Student: The target is a TNase-like domain-containing protein from Bacteroidota: MMLRLLFIIFLNLSWIPATVSSYPDQLSGKVIGIVDGDTIDILYEGKALRIRLEHIDCPEIRKQQPYGTAAKKFSADLCFGKIVRILHKNELDRNKRLIGEVIVPGGRSLNKELVKAGLAWHFTRYSKSEVYSSLEKAARKAGVGLWKEPHPVAPWNWRKPALK

The starting minibinder is: DDDDDEYEVLNEEALDLLQEYYEQGGFDVSPKVAAKKAMEKNPGDKEVWKSLEEYAKLDDDDDDDDDYYYYQ

The two are predicted to dock like this:
Amino acid sequence: MMLRLLFIIFLNLSWIPATVSSYPDQLSGKVIGIVDGDTIDILYEGKALRIRLEHIDCPEIRKQQPYGTAAKKFSADLCFGKIVRILHKNELDRNKRLIGEVIVPGGRSLNKELVKAGLAWHFTRYSKSEVYSSLEKAARKAGVGLWKEPHPVAPWNWRKPALK
Amino acid sequence: DDDDDEYEVLNEEALDLLQEYYEQGGFDVSPKVAAKKAMEKNPGDKEVWKSLEEYAKLDDDDDDDDDYYYYQ
């Protein structure tokens, strides 16, 4: 399998995906920026690589959704300045952010820790993960973070302003 | 090999300035704003300026609509 991929790269120009960025399975880098709770920048090959956290959606910072700043601070506290591993499937979103799971030193998942703390929703429009569904249910039951609110509003509804 | 692609990369001084700004409470601002503040503190270093300017451009394509990141 490995020898076949190397052979194809050297001998077949049809396998040079000049138009497709491909990241290695073993992807890691130092966290050099925190955009918001579910978006971070890592240093990769000397450049910033923007990671969108898979399975989750944090409250909107730019639209001043409650807990957006708290989610950002939580992500910064857990990963900023640290070398993280990225679990990914080489999927980019429309803004060319790499979709992945951020593993901090010690093996904890930033994605899962945000949900467990009540600082992110399971993004059910794009994820059918039973793990993230269960983590959100547990956070709701424990009343942590944003689940302290009597009528929590999902970020994808918060982004859609009323026609007012 | 890795040395061939370093001419548009974030240099170590630029990374240090970003980290110092963030550690001084810069997490209240976006990476673009943090890069601009770091540039203002080092007006004479063109290598650092270029690195920070390239990093700041990541936010120029602002996507307010995060619920569509799985578009096909």
């Amino acid at each position: 399998m490995m020898l076949r991929l190397l052979f194809i790269i050297f001998l077949n120009l049809s396998w040079i995906p000049a138009t497709v960025s491909s990241y290695p399975d073993q992807l890691s880098g130092k966290v050099i920026g925190i955009v918001d709770g579910d978006t971070i920048d890592i240093l990769y090959e000397g450049k910033a690589l923007r990671i969108r956290l898979e399975h989750i959606d944090c409250p909107e910072i730019r639209k001043q959704q409650p807990y957006g700043t708290a989610a950002k601070k939580f992500s910064a506290d857990l990963c900023f300045g640290k070398i993280v591993r990225i679990l990914h499937k080489n999927e980019l979103d429309r803004n060319k952010r790499l979709i992945g799971e951020v593993i901090v030193p010690g093996g904890r998942s930033l994605n899962k820790e945000l949900v467990k703390a009540g600082l992110a929703w399971h993004f059910t429009r794009y994820s059918k993960s039973e793990v993230y569904s269960s983590l959100e249910k547990a956070a709701r039951k424990a009343g942590v973070g944003l689940w302290k609110e009597p009528h929590p509003v999902a970020p994808w509804n918060w982004r859609k302003p009323a026609l007012k | 090999d890795d040395d061939d692609d370093e001419y548009e990369v974030l240099n170590e001084e630029a990374l240090d300035l970003l980290q110092e700004y963030y550690e001084q409470g810069g997490f209240d601002v976006s990476p673009k704003v943090a890069a601009k503040k770091a540039m203002e503190k080092n007006p004479g270093d063109k290598e650092v300026w270029k690195s920070l300017e390239e990093y700041a451009k990541l936010d120029d394509d602002d996507d307010d609509d995060d619920d569509y990141y799985y578009y096909q």

Tutor: All the structures and effects here are predictions from a structural model, plausible but untested by experiment.

Student: What does Tyr55Leu/Tyr69Lys do? The binder's Tyr55 hydrogen-bonds to target Asp41 and touches Ala48, while its Tyr69 lies against target Arg52, Asp93 and Ile99.

Tutor: It is predicted to diminish binding, and no reliable placement emerges. Leucine cannot make the hydrogen bond, and lysine lacks a flat ring, so either change could be responsible. The starting design stays.

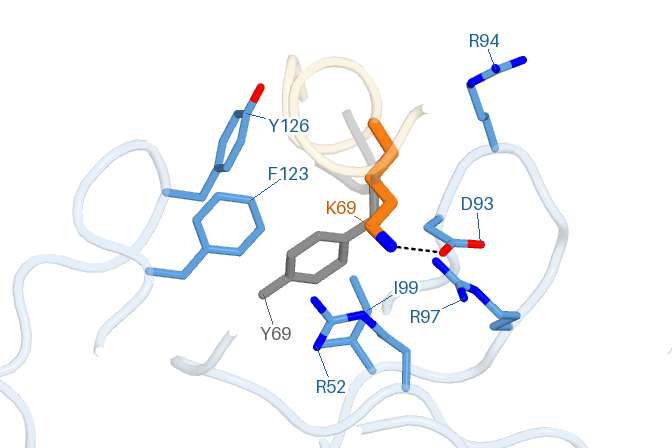
Tyr69Lys near target Arg52, Asp93 and Ile99, with the old side chain gray, the new one orange and target residues blue. The close-ups each come from a single predicted structure, whose polar contacts are dashed; some don't hold up in repeat predictions, and the text doesn't count them.

Student: And Tyr55Phe/Leu58Phe? Tyr55 bonds to target Asp41, and the binder's Leu58, on the same helix, only grazes target Asp41, Ala48 and Arg50.

Tutor: This is a poorer predicted binder, again with no dependable pose, and it is dropped. Phenylalanine keeps the ring at 55 but lacks the hydroxyl, hinting that the bond to Asp41 matters, though position 58 changes too.

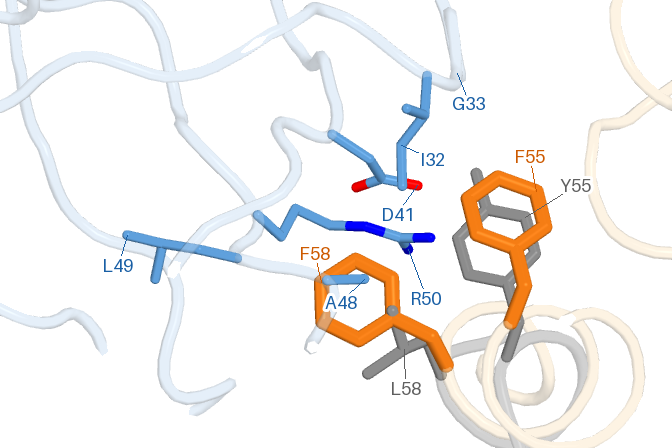
Tyr55Phe/Leu58Phe beside target Asp41, Ala48 and Arg50.

Student: What about Asp62Pro/Asp66Pro/Tyr69Leu? The binder's Asp62 forms a salt bridge with target Arg62, Asp66 sits near the like-charged target Glu60, and Tyr69 meets target Arg52, Asp93 and Ile99.

Tutor: Predicted binding is essentially unchanged, so the starting design remains. The salt bridge goes and Leu69 only brushes target Arg94, but Pro66 rests against target Phe123 and Arg159. Shedding a charge repulsion and gaining packing may offset the losses.

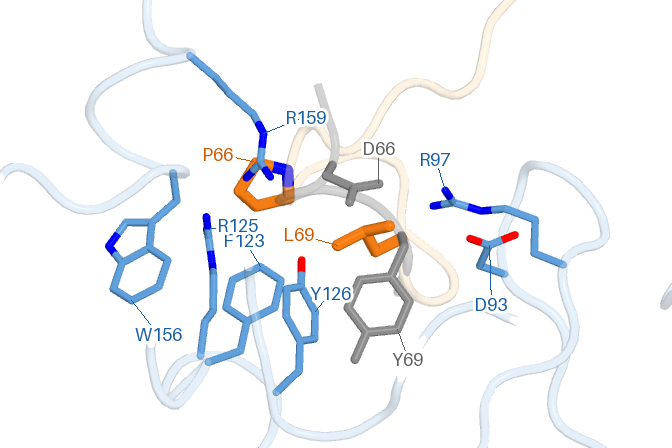
Asp66Pro/Tyr69Leu near target Asp93, Phe123 and Arg159, with the old binder overlaid on the new pose.

Student: How does Val9Glu/Leu58Phe/Asp64Gly fare? All three old residues make only glancing contact: Val9 with target Gly46 and Lys47, Leu58 around target Arg50, and Asp64 with target Glu60, Arg62 and Arg159.

Tutor: It is predicted to bind more tightly and becomes the running best. Glu9 meets target Gly46, Phe58 settles against target Ala48 and Arg50, and Gly64 skims target Arg62. The larger ring plausibly fills space that leucine leaves, although credit is shared. Since Phe58 is tolerated here, Tyr55Phe looks the likelier cause of the earlier loss.

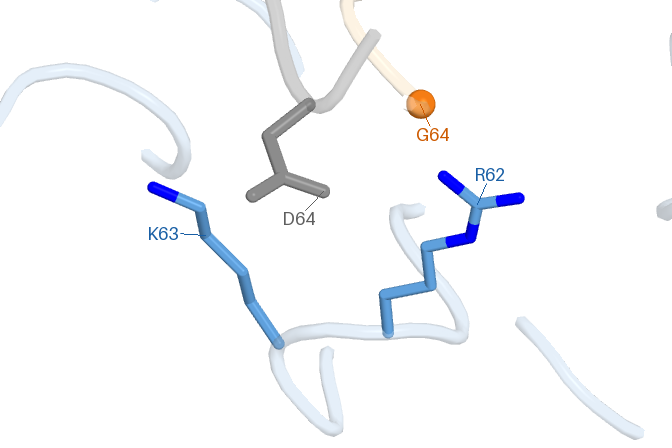
Asp64Gly beside target Arg62 and Lys63.

Student: Next is Tyr7Trp/Asp28Met. In the binder's loops, Tyr7 leans on target Lys47 and Asp28 just reaches target Lys72.

Tutor: The pair is predicted to diminish binding and is not kept. Trp7 covers target Lys47 and Ala48, and Met28 touches target Thr69. The added contacts do not explain the decline.

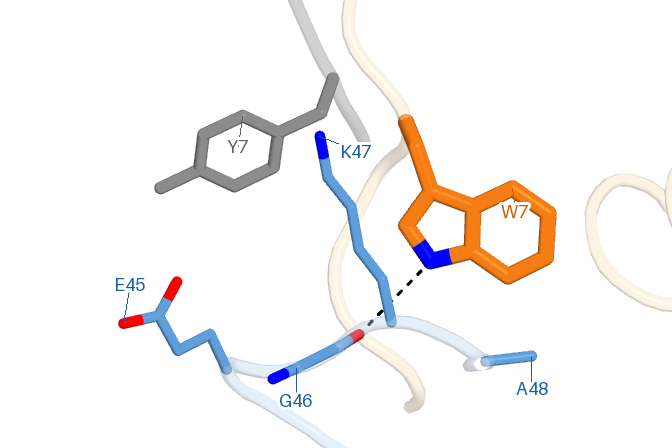
Tyr7Trp beside target Lys47 and Ala48.

Student: And Glu9Gln/Tyr70Phe, where Glu9 touches target Gly46 and Tyr70 now lies against target Arg94?

Tutor: That variant is a poorer predicted binder, so both mutations are discarded. Gln9 keeps its contact, but Phe70 only grazes target Tyr126. The binder's Tyr68 and Tyr69 also lose contact with target Asp93 and Tyr126, respectively, suggesting a loosened tail.

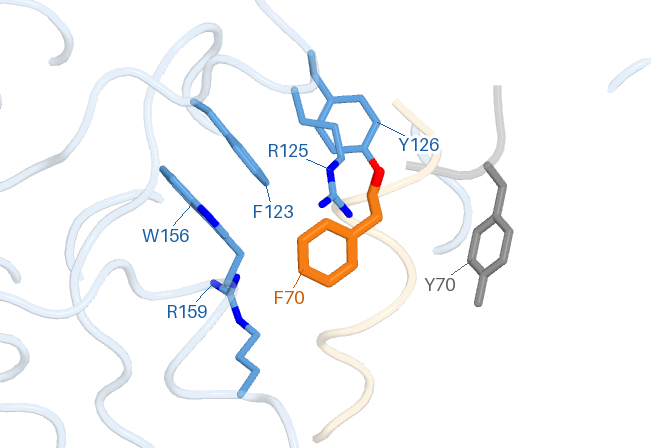
Tyr70Phe near target Phe123 and Tyr126, with the old binder overlaid on the new pose.

Student: What happens with Asp62Asn/Tyr68Asp? The binder's Asp62 currently pairs with target Arg50, and Tyr68 nestles among target Arg52, Asp93, Ile99 and Phe123.

Tutor: It is predicted to boost binding and becomes the running best. Asn62 still lies against Arg50, Asp68 forms a salt bridge with target Arg94, and the binder's Tyr69 takes up contact with Arg52. An acid may suit this arginine-rich patch, particularly when a neighboring ring can take over some packing.

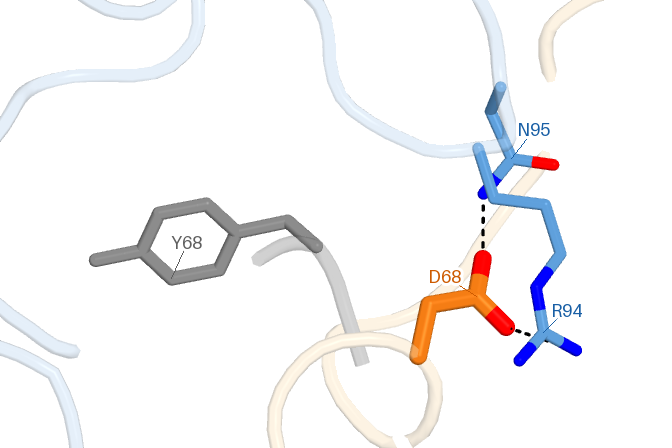
Tyr68Asp beside target Arg94 and Asn95, with the old binder overlaid on the new pose.

Student: How about Leu15Gln/Asp67Asn? Leu15, on the binder's first helix, sits against target Ile32 and Leu43, while Asp67 brushes target Arg159.

Tutor: It is predicted to bind more weakly and is set aside. Asn67 gains a backbone hydrogen bond to target Tyr126, but Gln15 only skims target Lys30 and Leu43. A polar amide probably serves that hydrophobic patch less well than leucine.

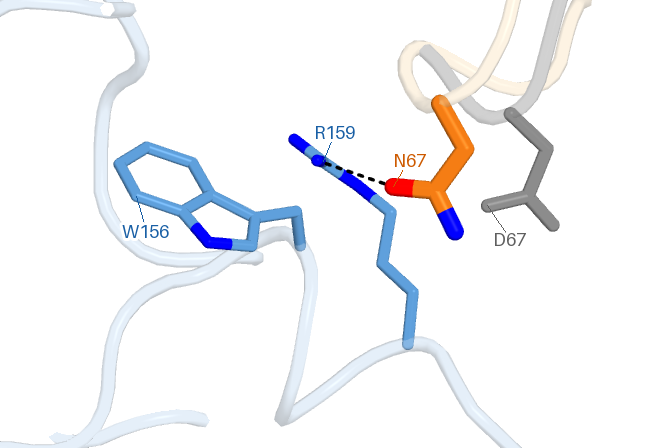
Asp67Asn near target Trp156 and Arg159.

Student: And Tyr22Phe/Asp63Ser? Tyr22 rests against target Gly33 and Phe80, and Asp63 makes a salt bridge with target Arg62.

Tutor: This is a better predicted binder, and both mutations carry forward. Phe22 keeps the same partners, and Ser63 hydrogen-bonds to target Arg50. The binder's Glu23 also reaches Phe80, while its Gln19 loses a hydrogen bond to target Lys30. A wholly nonpolar ring may suit that surface, or the serine's bond may supply the gain.

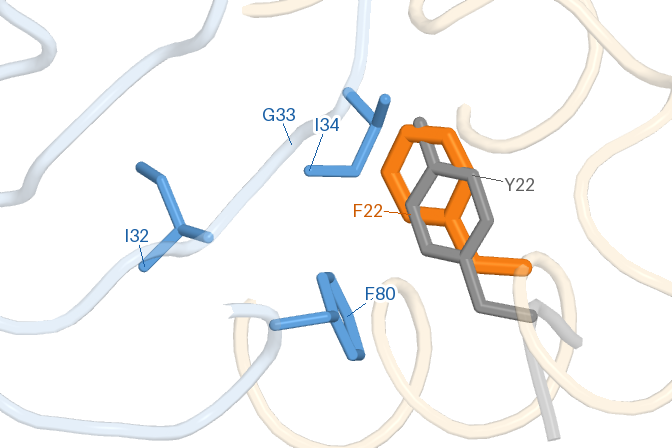
Tyr22Phe beside target Gly33 and Phe80.

Student: What of Leu10Trp/Phe58Arg? Leu10 shares a backbone hydrogen bond with target Gly46, and Phe58 covers target Ala48, Leu49 and Arg50.

Tutor: The variant is predicted to bind far more weakly, with no credible placement, and is dropped. Arginine would bring positive charge up to Arg50, and tryptophan might crowd the backbone pairing, but these effects cannot be separated.

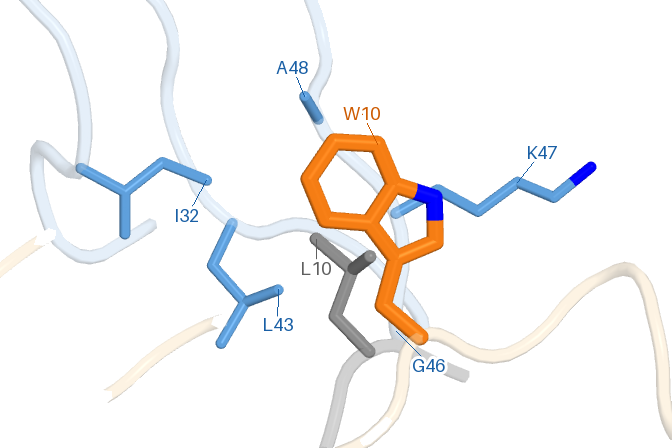
Leu10Trp near target Leu43 and Gly46.

Student: Then Tyr7Gln/Val29Phe? Tyr7 now makes only slight contact with target Lys47, and Val29 hydrogen-bonds through its backbone to target Lys72.

Tutor: These mutations are predicted to boost binding, giving a new running best. Gln7 lies along target Lys47 and Ala48 and hydrogen-bonds with both, while Phe29 preserves the backbone bond. A slim polar side chain may fit this strand better than tyrosine or tryptophan, though Phe29 could contribute.

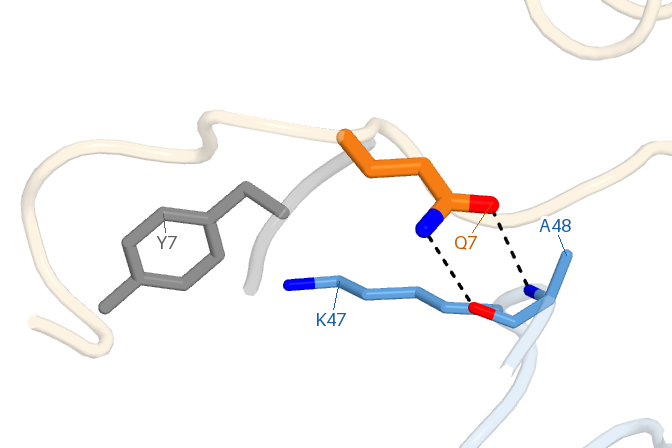
Tyr7Gln beside target Lys47 and Ala48, with the old binder overlaid on the new pose.

Student: What does Phe22Tyr/Asn62Asp do? It restores two starting residues, where Phe22 touches target Gly33 and Phe80 and Asn62 touches target Arg50.

Tutor: It makes a much poorer predicted binder and is not adopted. Tyr22 adds a hydrogen bond to the backbone of target Ile34, and the binder's Gln19 regains its bond to target Lys30. However, the binder's Asp62 only grazes target Arg62, and Ser63 loses its bond to Arg50. That weakened hold on Arg50 may outweigh the new bonds.

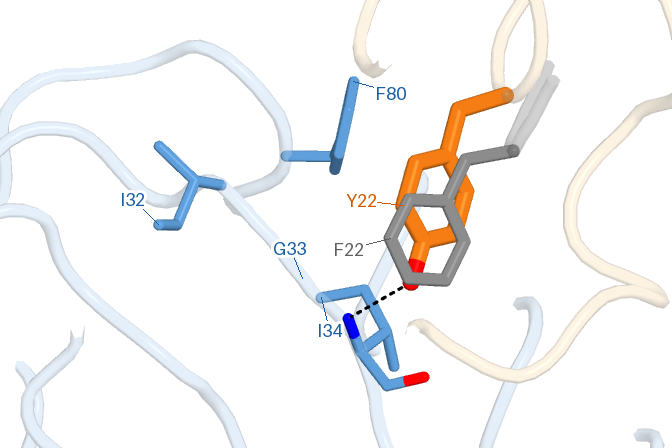
Phe22Tyr beside target Gly33, Ile34 and Phe80.

Student: And Phe29Ile/Pro31Lys? Phe29 has the backbone bond to target Lys72, and Pro31, in the binder's second helix, sits against target Ile34 and Val35.

Tutor: Predicted binding is greatly diminished, no trustworthy pose appears, and the running best stands. Valine, which resembles isoleucine, is tolerated at 29, so suspicion falls on replacing a compact proline with a long, charged lysine beside nonpolar residues.

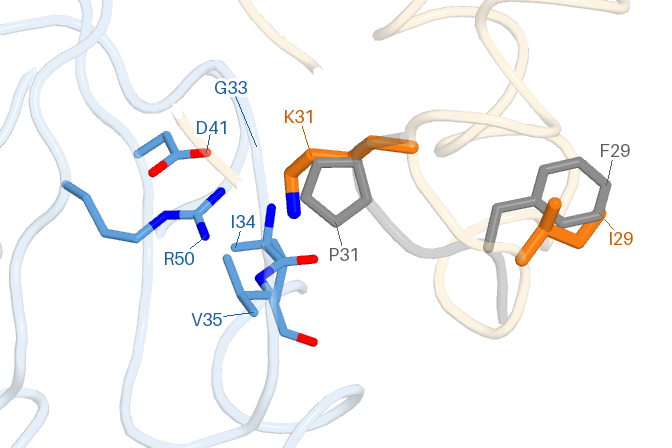
Phe29Ile/Pro31Lys near target Ile34 and Val35, with the variant overlaid on the earlier pose.

Student: How does Leu15Arg/Phe22Leu turn out? Leu15 contacts target Ile32 and Leu43, and Phe22 contacts target Gly33 and Phe80.

Tutor: It is predicted to bind much more weakly and is discarded, with no convincing placement. As with glutamine, a polar group at 15 probably mismatches the hydrophobic patch, and losing the ring at 22 may add to the cost.

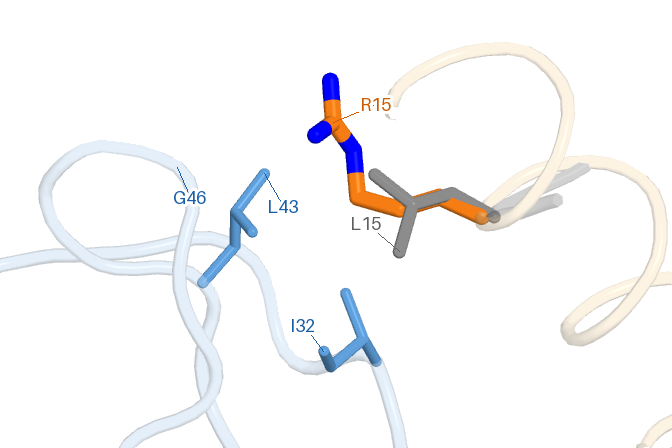
Leu15Arg near target Ile32 and Leu43, with the variant overlaid on the earlier pose.

Student: What about Asp5Val/Glu8Ala/Tyr21Val/Gly25Ser? Glu8 brushes target Gly46 and Lys47, and the others have no consistent contact with the target.

Tutor: This variant is a better predicted binder and becomes the running best. The contacts stay much the same and do not account for the gain. An effect on the binder's own fold is conceivable.

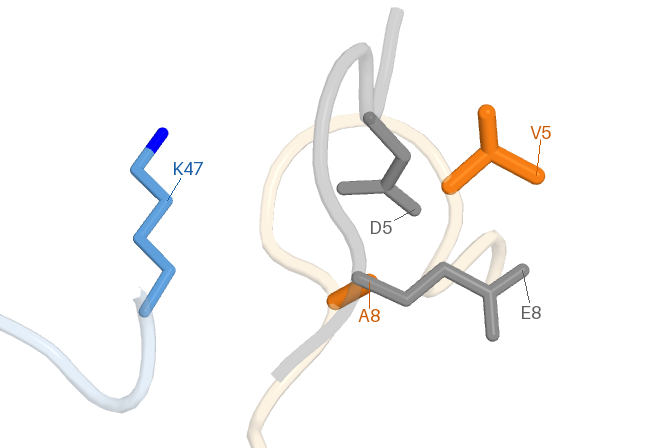
Asp5Val/Glu8Ala near target Lys47.

Student: And Phe58Ala/Gly64Asp? Phe58 spans target Ala48, Leu49 and Arg50, and Gly64 now makes a backbone hydrogen bond to target Arg62.

Tutor: It is predicted to diminish binding and is left behind. The pose shifts, Ala58 scarcely reaches Arg50, and Asp64 has no lasting contact. The binder's Asp65 also approaches the like-charged target Glu60. Losing the ring's coverage and glycine's flexibility could both matter.

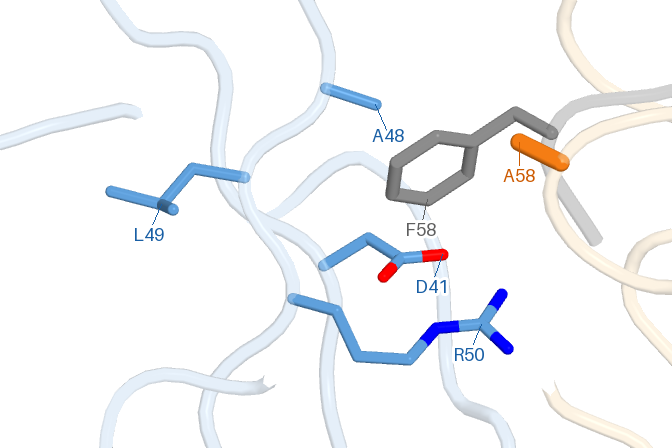
Phe58Ala beside target Ala48, Leu49 and Arg50.

Student: Which design comes out best overall?

Tutor: The one completed by Asp5Val/Glu8Ala/Tyr21Val/Gly25Ser. It is predicted to bind far more tightly than the start, with a confidently modelled interface: DDDDVEQAELNEEALDLLQEVFEQSGFDFSPKVAAKKAMEKNPGDKEVWKSLEEYAKFDDDNSGDDDDYYYQ

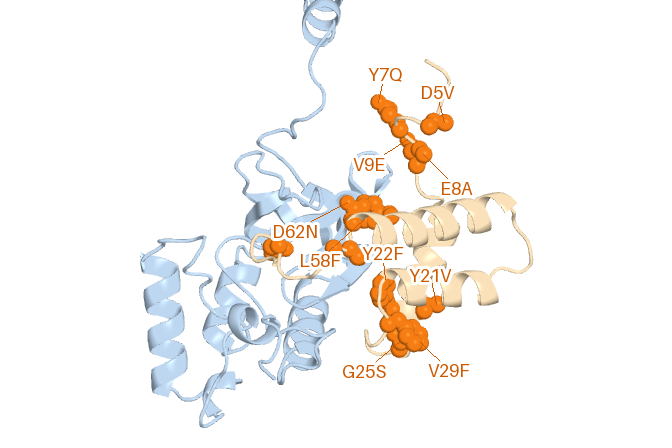
The final complex, with the target pale blue, the binder pale orange and side chains that differ from the start as orange spheres.

Student: So what does this target want from a binder?

Tutor: The predictions favor a nonpolar face over the target's exposed strands and nearby Phe80. Binder Leu15 covers Ile32 and Leu43, Phe22 and Phe27 meet Phe80, and compact Pro31 meets Val35. Backbone hydrogen bonds link binder Leu10 to target Gly46, and binder residues 27 and 29 to target Lys72.

They also favor a tyrosine at binder position 55, offering its hydroxyl to target Asp41, and an aromatic ring at 58 over target Ala48 to Arg50. Binder Asp59, Asn62 and Ser63 surround Arg50, combining an acid with neutral polar groups. Glycine appears to suit binder position 64 and glutamine position 7, while the tail brings acids and tyrosines to the target's arginine-rich region.

The changes to avoid seem to be polar or charged residues at binder positions 15 and 31, loss of the hydroxyl at 55, a small or positive residue at 58, and extra bulk at 10. Because the mutations come in groups, each of these preferences remains an inference.